Designing a minibinder against a DUF4440 domain-containing protein

The target is a DUF4440 domain-containing protein from Mycobacteriales, possibly one domain of a longer chain.

Target sequence: MDIEDEQDIAAVMTATTDLWRAHDMAAWGRYFTEDADFIAHSGLWWTSRRDNVEGHQDVPADVIAGKTHYTQQVESVAEVAPGVALVHTRWNWPDPEPGARDRAGVISYLLVQRDGRWLIRAAHNTRSR

The site combines an acidic stretch (target Asp58 and Asp62) interleaved with nonpolar residues (Val59, Pro60 and Val63), a basic cluster (Arg101, Arg103 and Arg127), and surfaces around His41 and Trp93. The binder is a helical protein of 63 residues.

Starting design: MSDRRYRRIVAALRRKLRRYLGRDVSDERVRELLRAFGLESSDDLVDFFQNGGSIRELVRRAR

A model of the two together, with the target as the first chain:
Amino acid sequence: MDIEDEQDIAAVMTATTDLWRAHDMAAWGRYFTEDADFIAHSGLWWTSRRDNVEGHQDVPADVIAGKTHYTQQVESVAEVAPGVALVHTRWNWPDPEPGARDRAGVISYLLVQRDGRWLIRAAHNTRSR
Amino acid sequence: MSDRRYRRIVAALRRKLRRYLGRDVSDERVRELLRAFGLESSDDLVDFFQNGGSIRELVRRAR
Repeated sequence: MDIEDEQDIAAVMTATTDLWRAHDMAAWGRYFTEDADFIAHSGLWWTSRRDNVEGHQDVPADVIAGKTHYTQQVESVAEVAPGVALVHTRWNWPDPEPGARDRAGVISYLLVQRDGRWLIRAAHNTRSR
Repeated sequence: MSDRRYRRIVAALRRKLRRYLGRDVSDERVRELLRAFGLESSDDLVDFFQNGGSIRELVRRAR
């Protein structure tokens, strides 16, 4: 995988993390393919961009306010076939509410290159704490 | 225990449920729905919504 592809994949991860923090789920969703799979750490499984966006959009304001603390770091990137990348990230979501639990996890992403653009075809989230 | 945070989230959910149901829903009814699904603390609610939970999904699970 060349340096430009690595840079583009890193940019996808940065952009989606920023959009998640901003709760711009429509823009966040544009980084997924239309038929993307997203499996949340709870086991909920969204089978399209539309369902994934809708599943994450309508949440209480208290939860939205907490999204500003979310971070995600790329742990590994591997091109597993031409135009297909496996990406693992570690995310952290501290909760500033007194007595609240900090949360963290790992996401496996499958990215595909479509028309020179890297898009998320699948994401599988597992909470580590 | 943060009862204030829990009450704040319940009030928000009540407003959203009103839209889904087309009628007013009491805080007590919202809390009963949440208890039925084990969402009884602010941590439970945050967990649910941080990870793809939505009011639509909560209502679907109640049916």

Every structure and binding outcome here is predicted from a modelled complex, and none is measured. Each trial alters the template, meaning the best design so far, and is compared with it.

1. Binder Gln50, in helix 3, rests against target Trp93. Would Q50A hurt how the binder sticks? No, it is predicted to have no real effect, and the template stays. Alanine still meets Trp93, as binder Val46 now does, so the glutamine amide seems dispensable. Elsewhere, binder Arg5 loses its salt bridge to target Asp62.

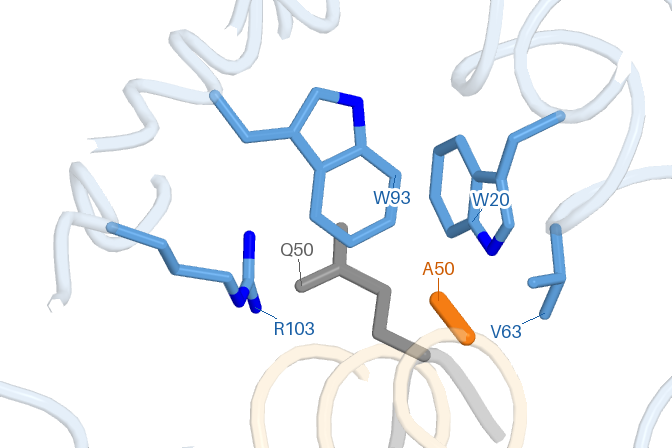
Q50A is shown with the old side chain in gray, the new one in orange, and target Trp20, Val63, Trp93 and Arg103 in blue. In every panel, a dashed line is a polar contact in that particular model; a bond that most other predictions lack is treated as absent in the text.

2. Binder Phe49, in helix 3, lies against target Val59, Pro60 and Val63. What consequence does F49W have? Predicted binding becomes weaker. The variant has no reliable pose to inspect, but the larger indole may fit this nonpolar patch poorly.

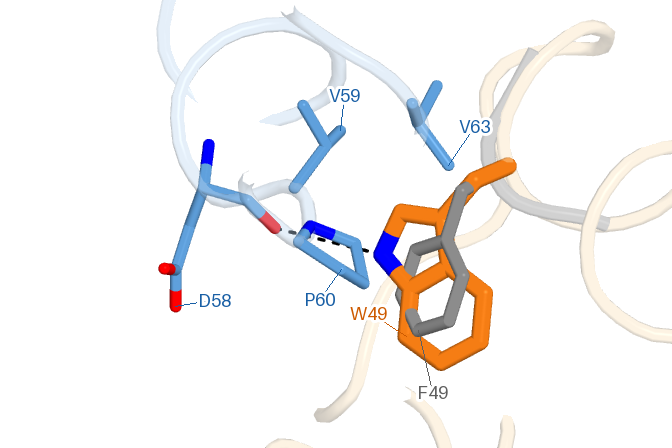
F49W is shown with target Val59, Pro60 and Val63.

3. Binder Glu57, in helix 4, only grazes target Leu44. Does E57H push affinity up or down? Neither direction, by the prediction. Histidine grazes Leu44 too, which suggests a position too peripheral for its charge to matter much.

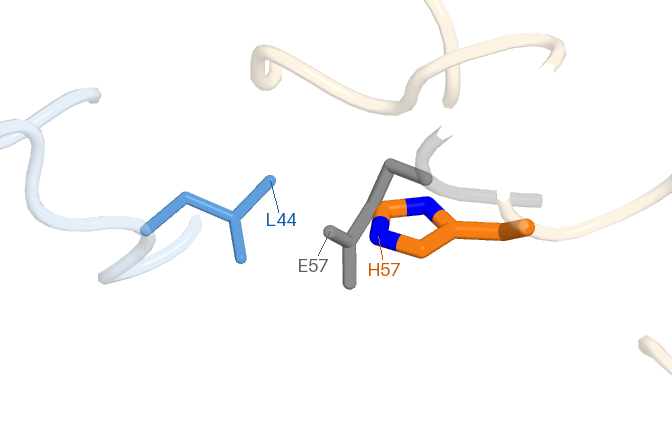
E57H is shown beside target Leu44.

4. In helix 1, binder Arg5 forms salt bridges with target Asp62 and Asp95 and touches Glu97, while binder Arg8 also pairs with Asp62. Suppose R5K and R8M, with E57R near target Leu44, make a better binder: do you agree? The prediction disagrees; binding is far worse, with no dependable pose. Disturbing both arginines at an acidic patch is a plausible cause, though the three substitutions are not separated.

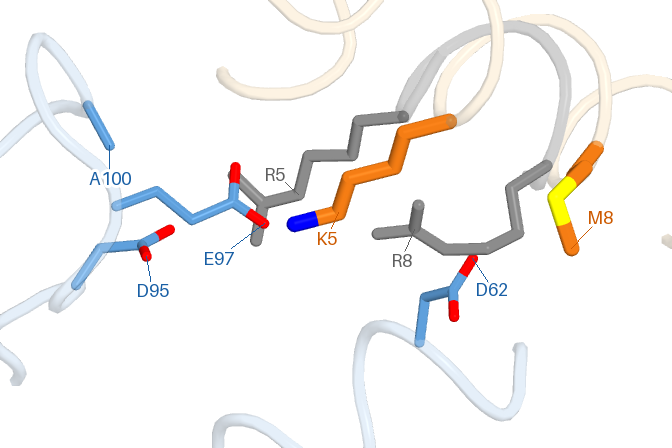
R5K and R8M appear with target Asp62, Asp95 and Glu97.

5. Binder Tyr20, in helix 1, brushes target Asp58, and binder Asn51, in helix 3, hydrogen-bonds to target His41. Would Y20R with N51S hurt binding? No, it is predicted to help, actually, and both enter the template. Arg20 forms a salt bridge with Asp58, while Ser51 stays against His41 and hydrogen-bonds to target Ser42. The added charge pair, the shorter polar side chain, or both could be responsible.

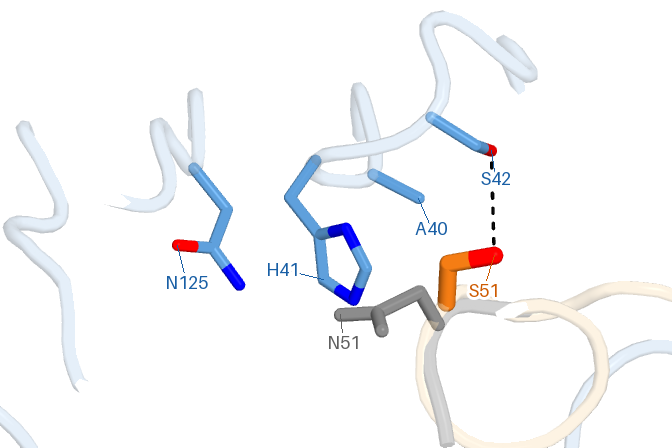
N51S is shown with target Ala40, His41 and Ser42.

6. Binder Asp27, in helix 2, has no lasting target contact, Gln50 meets target Trp93, and binder Arg56, in helix 4, pairs with target Glu54. What do D27E, Q50A and R56Q do to binding? Essentially nothing, in the prediction, so none is kept. Glu27 stays out of contact, Ala50 still meets Trp93, and Gln56 only skims Glu54, suggesting that this salt bridge contributes little.

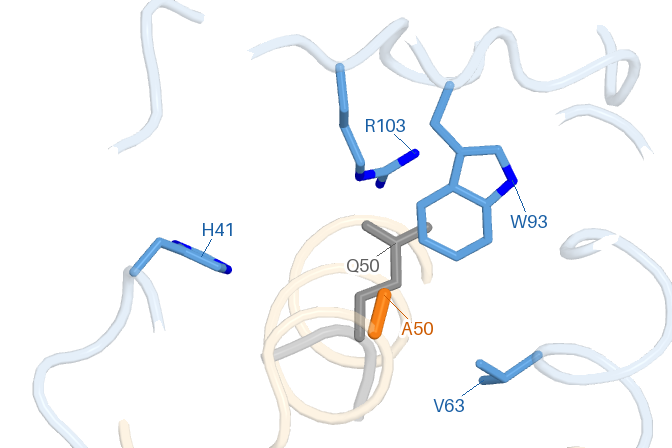
Q50A appears with target His41, Val63, Trp93 and Arg103.

7. Binder Leu13, in helix 1, leans on target Pro60, and binder Gln50 on target Trp93. In your opinion, do L13T and Q50R move affinity up or down? Down, as computed. Thr13 hardly reaches Pro60, and Arg50 keeps Trp93 but brings its positive charge near target Arg103. Lost nonpolar contact and repulsion may both contribute.

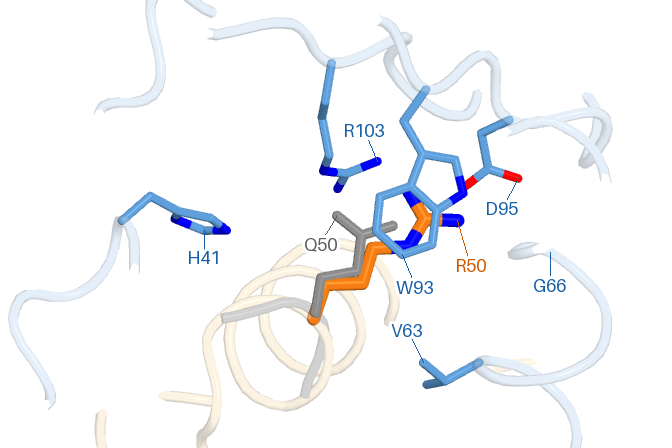
Q50R is shown with target Trp93, Asp95 and Arg103.

8. Binder Arg5 pairs with target Asp62 and Asp95, binder Lys16 in helix 1 pairs with target Asp58, and binder Gln50 touches target Trp93. The variant with R5A, K16A and Q50A binds better: agree or disagree? Disagree; it is predicted to bind far worse and cannot be placed with confidence. Since Q50A is tolerated earlier, the missing positive charges are the likelier cause.

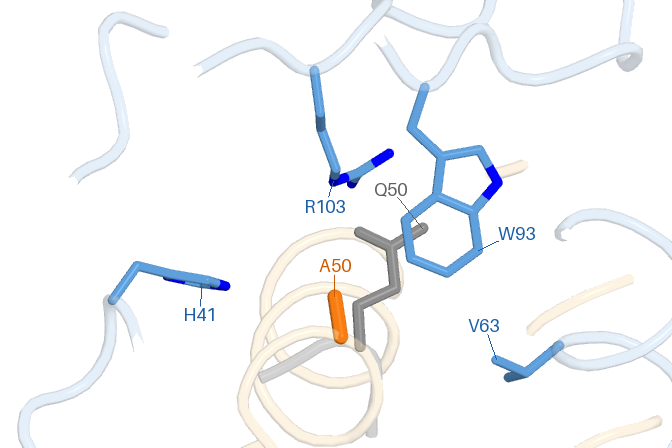
Q50A is drawn among target His41, Val63, Trp93 and Arg103.

9. Binder Arg20 pairs with target Asp58, and binder Val46, in helix 3, sits against target Arg103. Would R20K with V46R hurt binding? Yes, it is predicted to hurt badly, leaving no trustworthy pose. Lysine preserves the charge at position 20, so suspicion falls on placing a long, positive side chain beside Arg103, though neither substitution is tested alone.

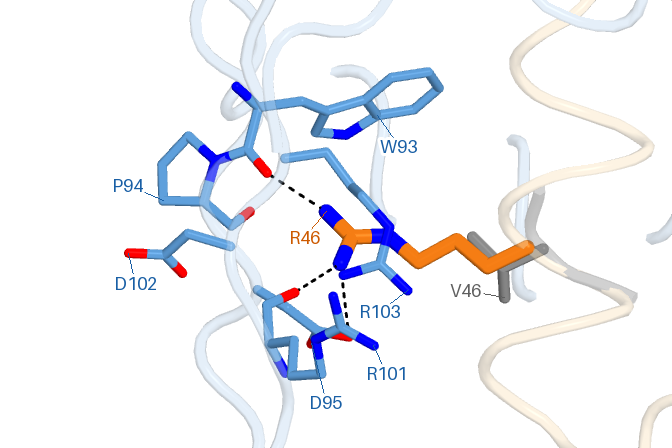
V46R is shown with target Trp93, Arg101 and Arg103.

10. Binder Asp43, in helix 3, holds target Arg103 through a salt bridge and a backbone hydrogen bond, while binder Lys16 and Gln50 meet target Asp58 and Trp93. What follows from K16A, D43E and Q50R? Modelled binding becomes weaker. Ala16 loses Asp58, and Glu43 pairs with target Arg101 and Arg103 but approaches Asp95. Binder Arg50 hydrogen-bonds to the Trp93 backbone, again near Arg103. The lost salt bridge and the like charges may outweigh the gains.

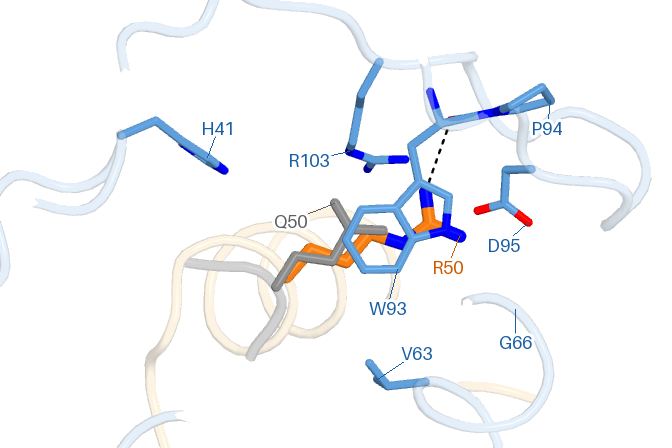
Q50R appears with target Trp93, Pro94, Asp95 and Arg103.

11. In the binder loop after helix 3, Gly53 lightly touches target Leu44 and Gly55, and its neighbor Ser54 skims target Trp46. Which way does affinity go with G53Y, S54A and, opposite target Trp93, Q50P? Far down, in the prediction, and the pose is uncertain. Proline lacks a backbone amide hydrogen and may distort helix 3, so the loop substitutions cannot be judged separately.

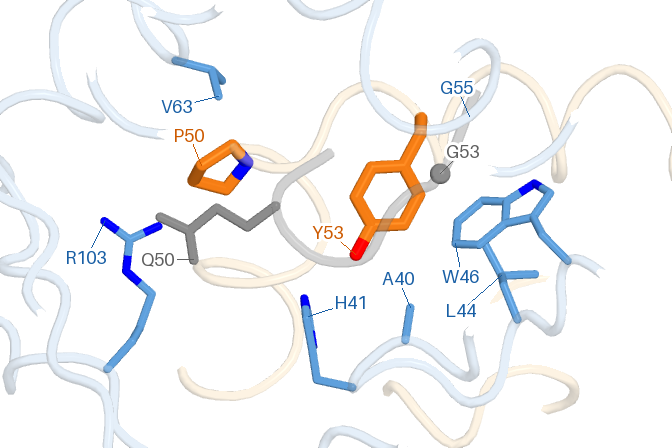
G53Y and Q50P are shown with target His41, Leu44, Trp46 and Gly55.

12. Binder Gly52, in that loop, lies loosely by target residues including Ala40 and Leu44, while binder Asp43 and Gln50 meet target Arg103 and Trp93. Would you agree that D43W, Q50W and G52T make a better binder? The prediction says worse. Trp50 reaches several target aromatics, including Trp20, Tyr70 and Trp91, and Thr52 settles on Ala40 and Leu44. However, Trp43 cannot form a salt bridge, and binder Asp47 loses its own with target Arg101. Added bulk apparently fails to repay the lost charge pairing.

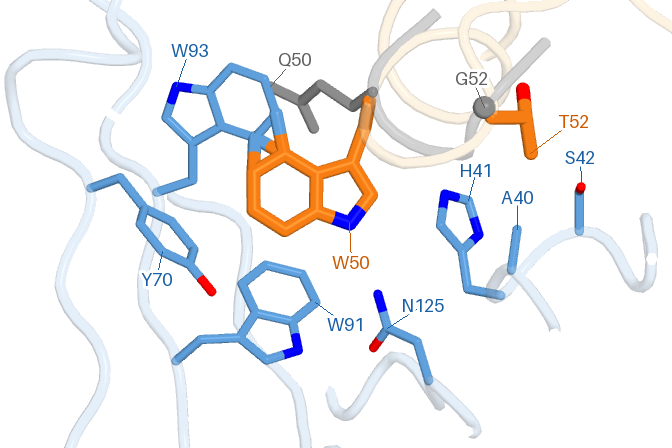
Q50W and G52T appear with target Ala40, His41, Tyr70, Trp91 and Trp93.

13. Binder Arg4 has no persistent target contact, whereas Arg5 pairs with target Asp62 and Asp95, and binder Glu57 grazes target Leu44. Would R4E, R5M and E57T hurt? Yes, predicted binding suffers greatly, and no clear pose emerges. Making helix 1 less positive probably suits the acidic patch poorly.

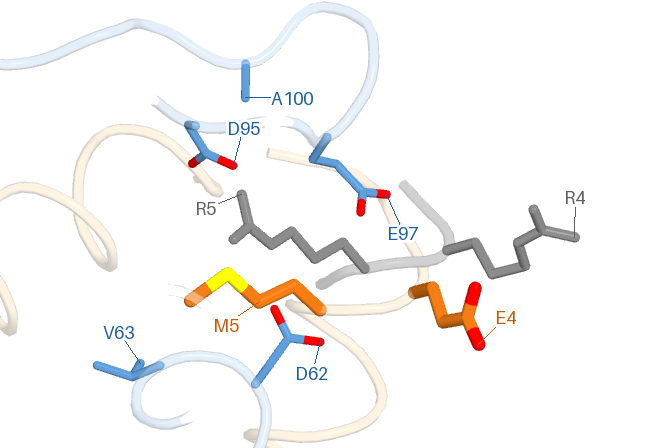
R5M and R4E are laid onto the template's pose, near target Asp62, Asp95 and Glu97.

14. Binder Arg5 faces those same aspartates, Val46 touches target Arg103, and binder Phe49 covers target Val59, Pro60 and Val63. What consequence do R5K, V46I and F49S have? Computed binding becomes much weaker, without a reliable pose. A small, polar serine would leave the nonpolar patch uncovered, although the other substitutions may share the blame.

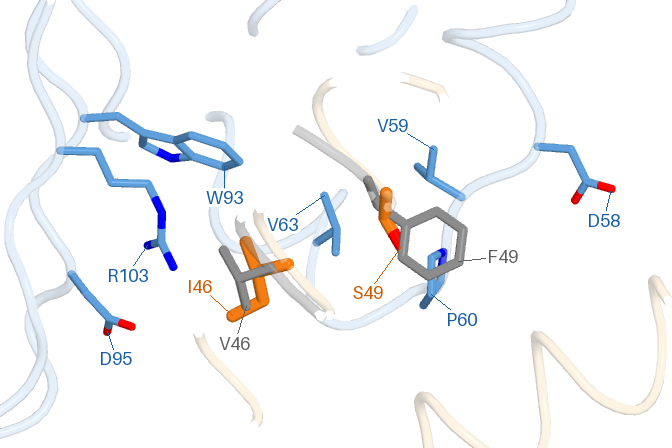
F49S and V46I are shown with target Val59, Pro60, Val63 and Arg103.

15. Binder Glu57 is still only in glancing contact with target Leu44. Do you expect E57I to raise or lower affinity? Neither, it seems from the prediction, and the template stays. Even a nonpolar side chain here makes no firmer contact with Leu44.

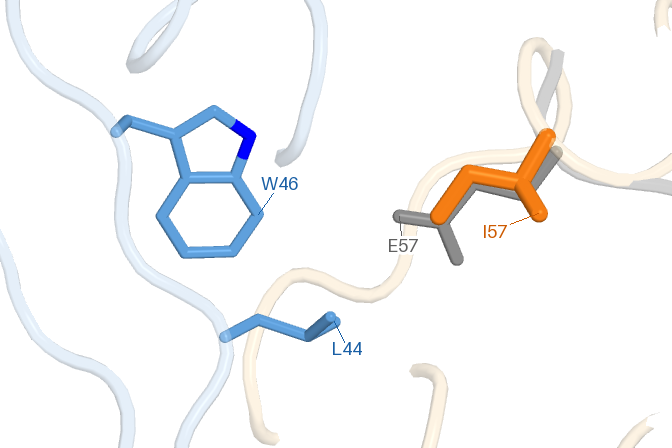
E57I appears beside target Leu44 and Trp46.

16. Binder Arg5 spans target Asp62 and Asp95. R5K alone makes a better binder: agree or disagree? Disagree; it is predicted to bind worse. Lysine touches target Asp62 and Glu97 but forms a salt bridge only with Asp95. Arginine's reach and broad charged group probably fit better, though the Asp62 bridge cannot be the whole explanation, since it also disappears in trials 1 and 6 at no evident cost.

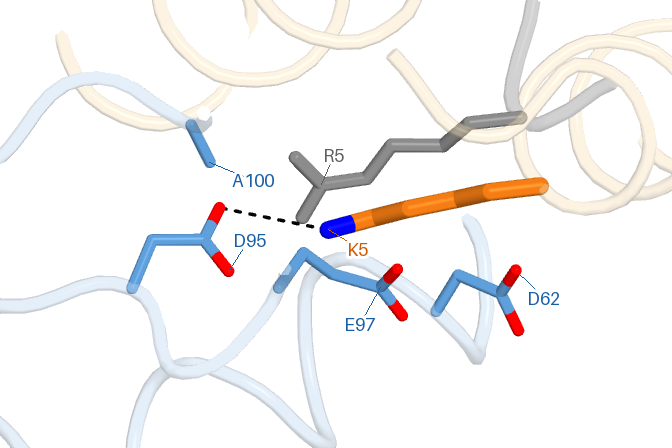
R5K is shown with target Asp62, Asp95 and Glu97.

17. Binder Ala12 in helix 1 and Val59 in helix 4 make no lasting target contact, while binder Asp43 pairs with target Arg103. Would A12D, D43E and V59A hurt binding? No, they are expected to help, and all three join the template. Asp12 hydrogen-bonds to the backbone of target Ala61, and the longer Glu43 reaches target Ala100, Arg101 and Arg103, despite nearing Asp95. Binder Ala59 stays out of contact. Either new set of contacts could explain the gain, but D43E also occurs in the weaker variant of trial 10, so credit remains unassigned.

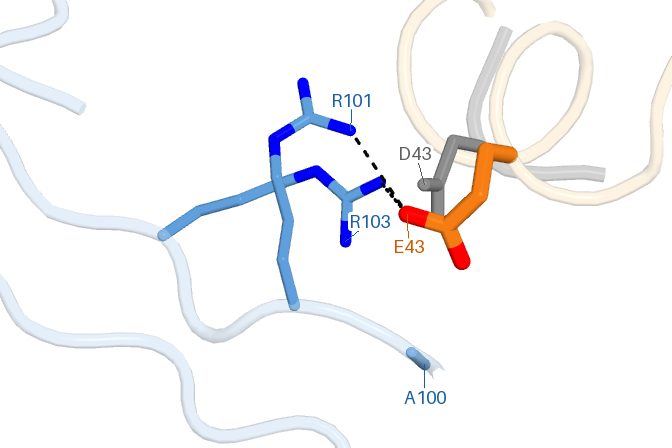
D43E appears with target Ala100, Arg101 and Arg103.

18. Binder Gly53 now skims target Leu44, Gly55 and Val59. What does G53F do to binding? Predicted binding becomes stronger, and the substitution is kept. Phe53 lies against target Asp58 and Val59, and its backbone hydrogen-bonds to that of Gly55. The ring probably covers surface that glycine leaves open. Binder Phe48 also gains contact with target Ser42, although binder Arg20 loses its bridge to Asp58 and binder Phe49 leaves target Val59.

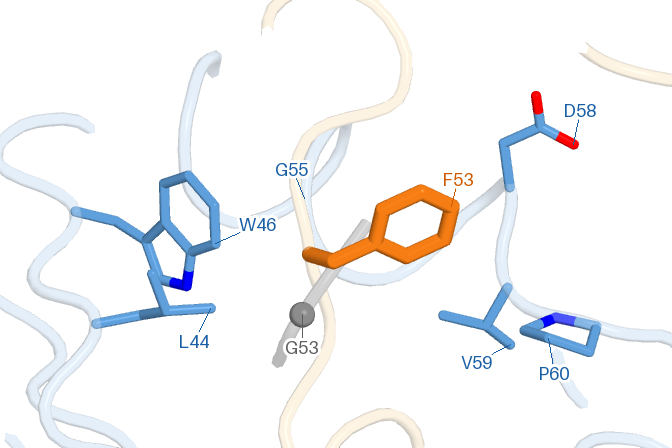
G53F is shown with target Leu44, Gly55, Asp58 and Val59.

19. Binder Gln50 rests on target Trp93, and binder Phe53 on target Asp58 and Val59. Do Q50R and F53H push affinity up or down? Down, as modelled, so neither is kept. His53 shifts to target Ser42 and Leu44, giving up the phenylalanine's contacts, while Arg50 pairs with target Asp95 but again sits near Arg103. Either the shifted ring or the repulsion could account for the loss.

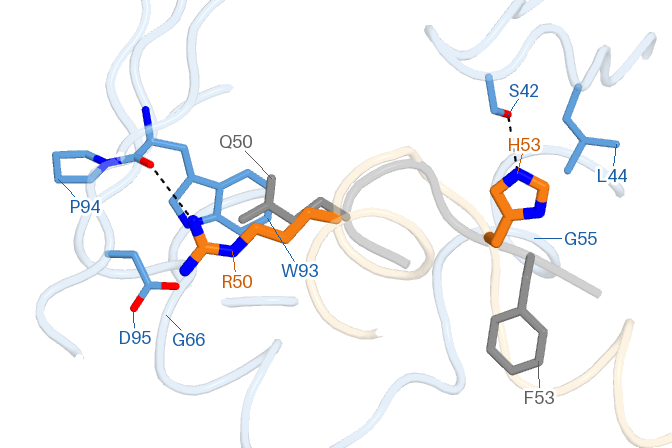
F53H and Q50R appear with target Ser42, Leu44, Trp93 and Asp95.

The best design comes from trial 18. It carries A12D, Y20R, D43E, N51S, G53F and V59A, and is predicted to bind far better than the starting design, with a confidently modelled interface.

Final design: MSDRRYRRIVADLRRKLRRRLGRDVSDERVRELLRAFGLESSEDLVDFFQSGFSIRELARRAR

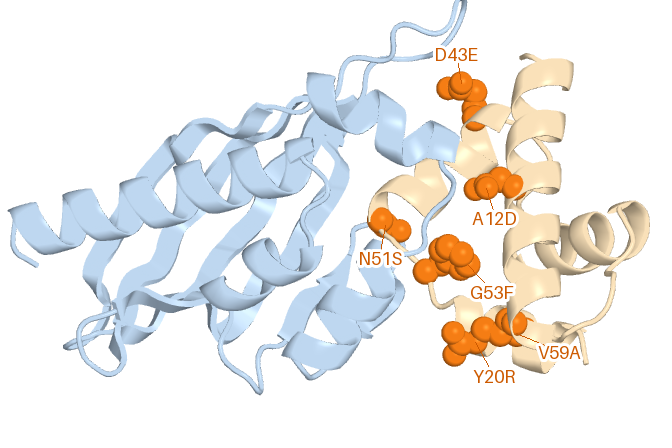
The final complex is shown with the target in pale blue, the binder in pale orange, and side chains that differ from the start as orange spheres.

What, then, does this target want? The predictions favor a binder with two oppositely charged regions. On helix 1, Arg5, Arg8 and Lys16 face target Asp58, Asp62, Asp95 and Glu97, with arginine preferred over lysine at position 5. On helix 3, acids at positions 43 and 47 face target Arg101, Arg103 and Arg127.

They also favor nonpolar cover for target Val59 and Pro60, supplied by binder Ile9, Leu13, Phe49 and Phe53, the last being the only gain traced to a single substitution. Binder Asp12 and Ser51 add hydrogen bonds through short polar side chains, though each arrives with other substitutions. Binder position 57 tolerates varied chemistry, and position 50 accepts glutamine or alanine.

The predictions argue against stripping helix 1 of its interface charges or replacing binder Phe49 with tryptophan. With less certainty, because these come only in combinations, they also disfavor serine at 49, proline in helix 3, and arginine at 46 or 50, close to the target's own Arg103.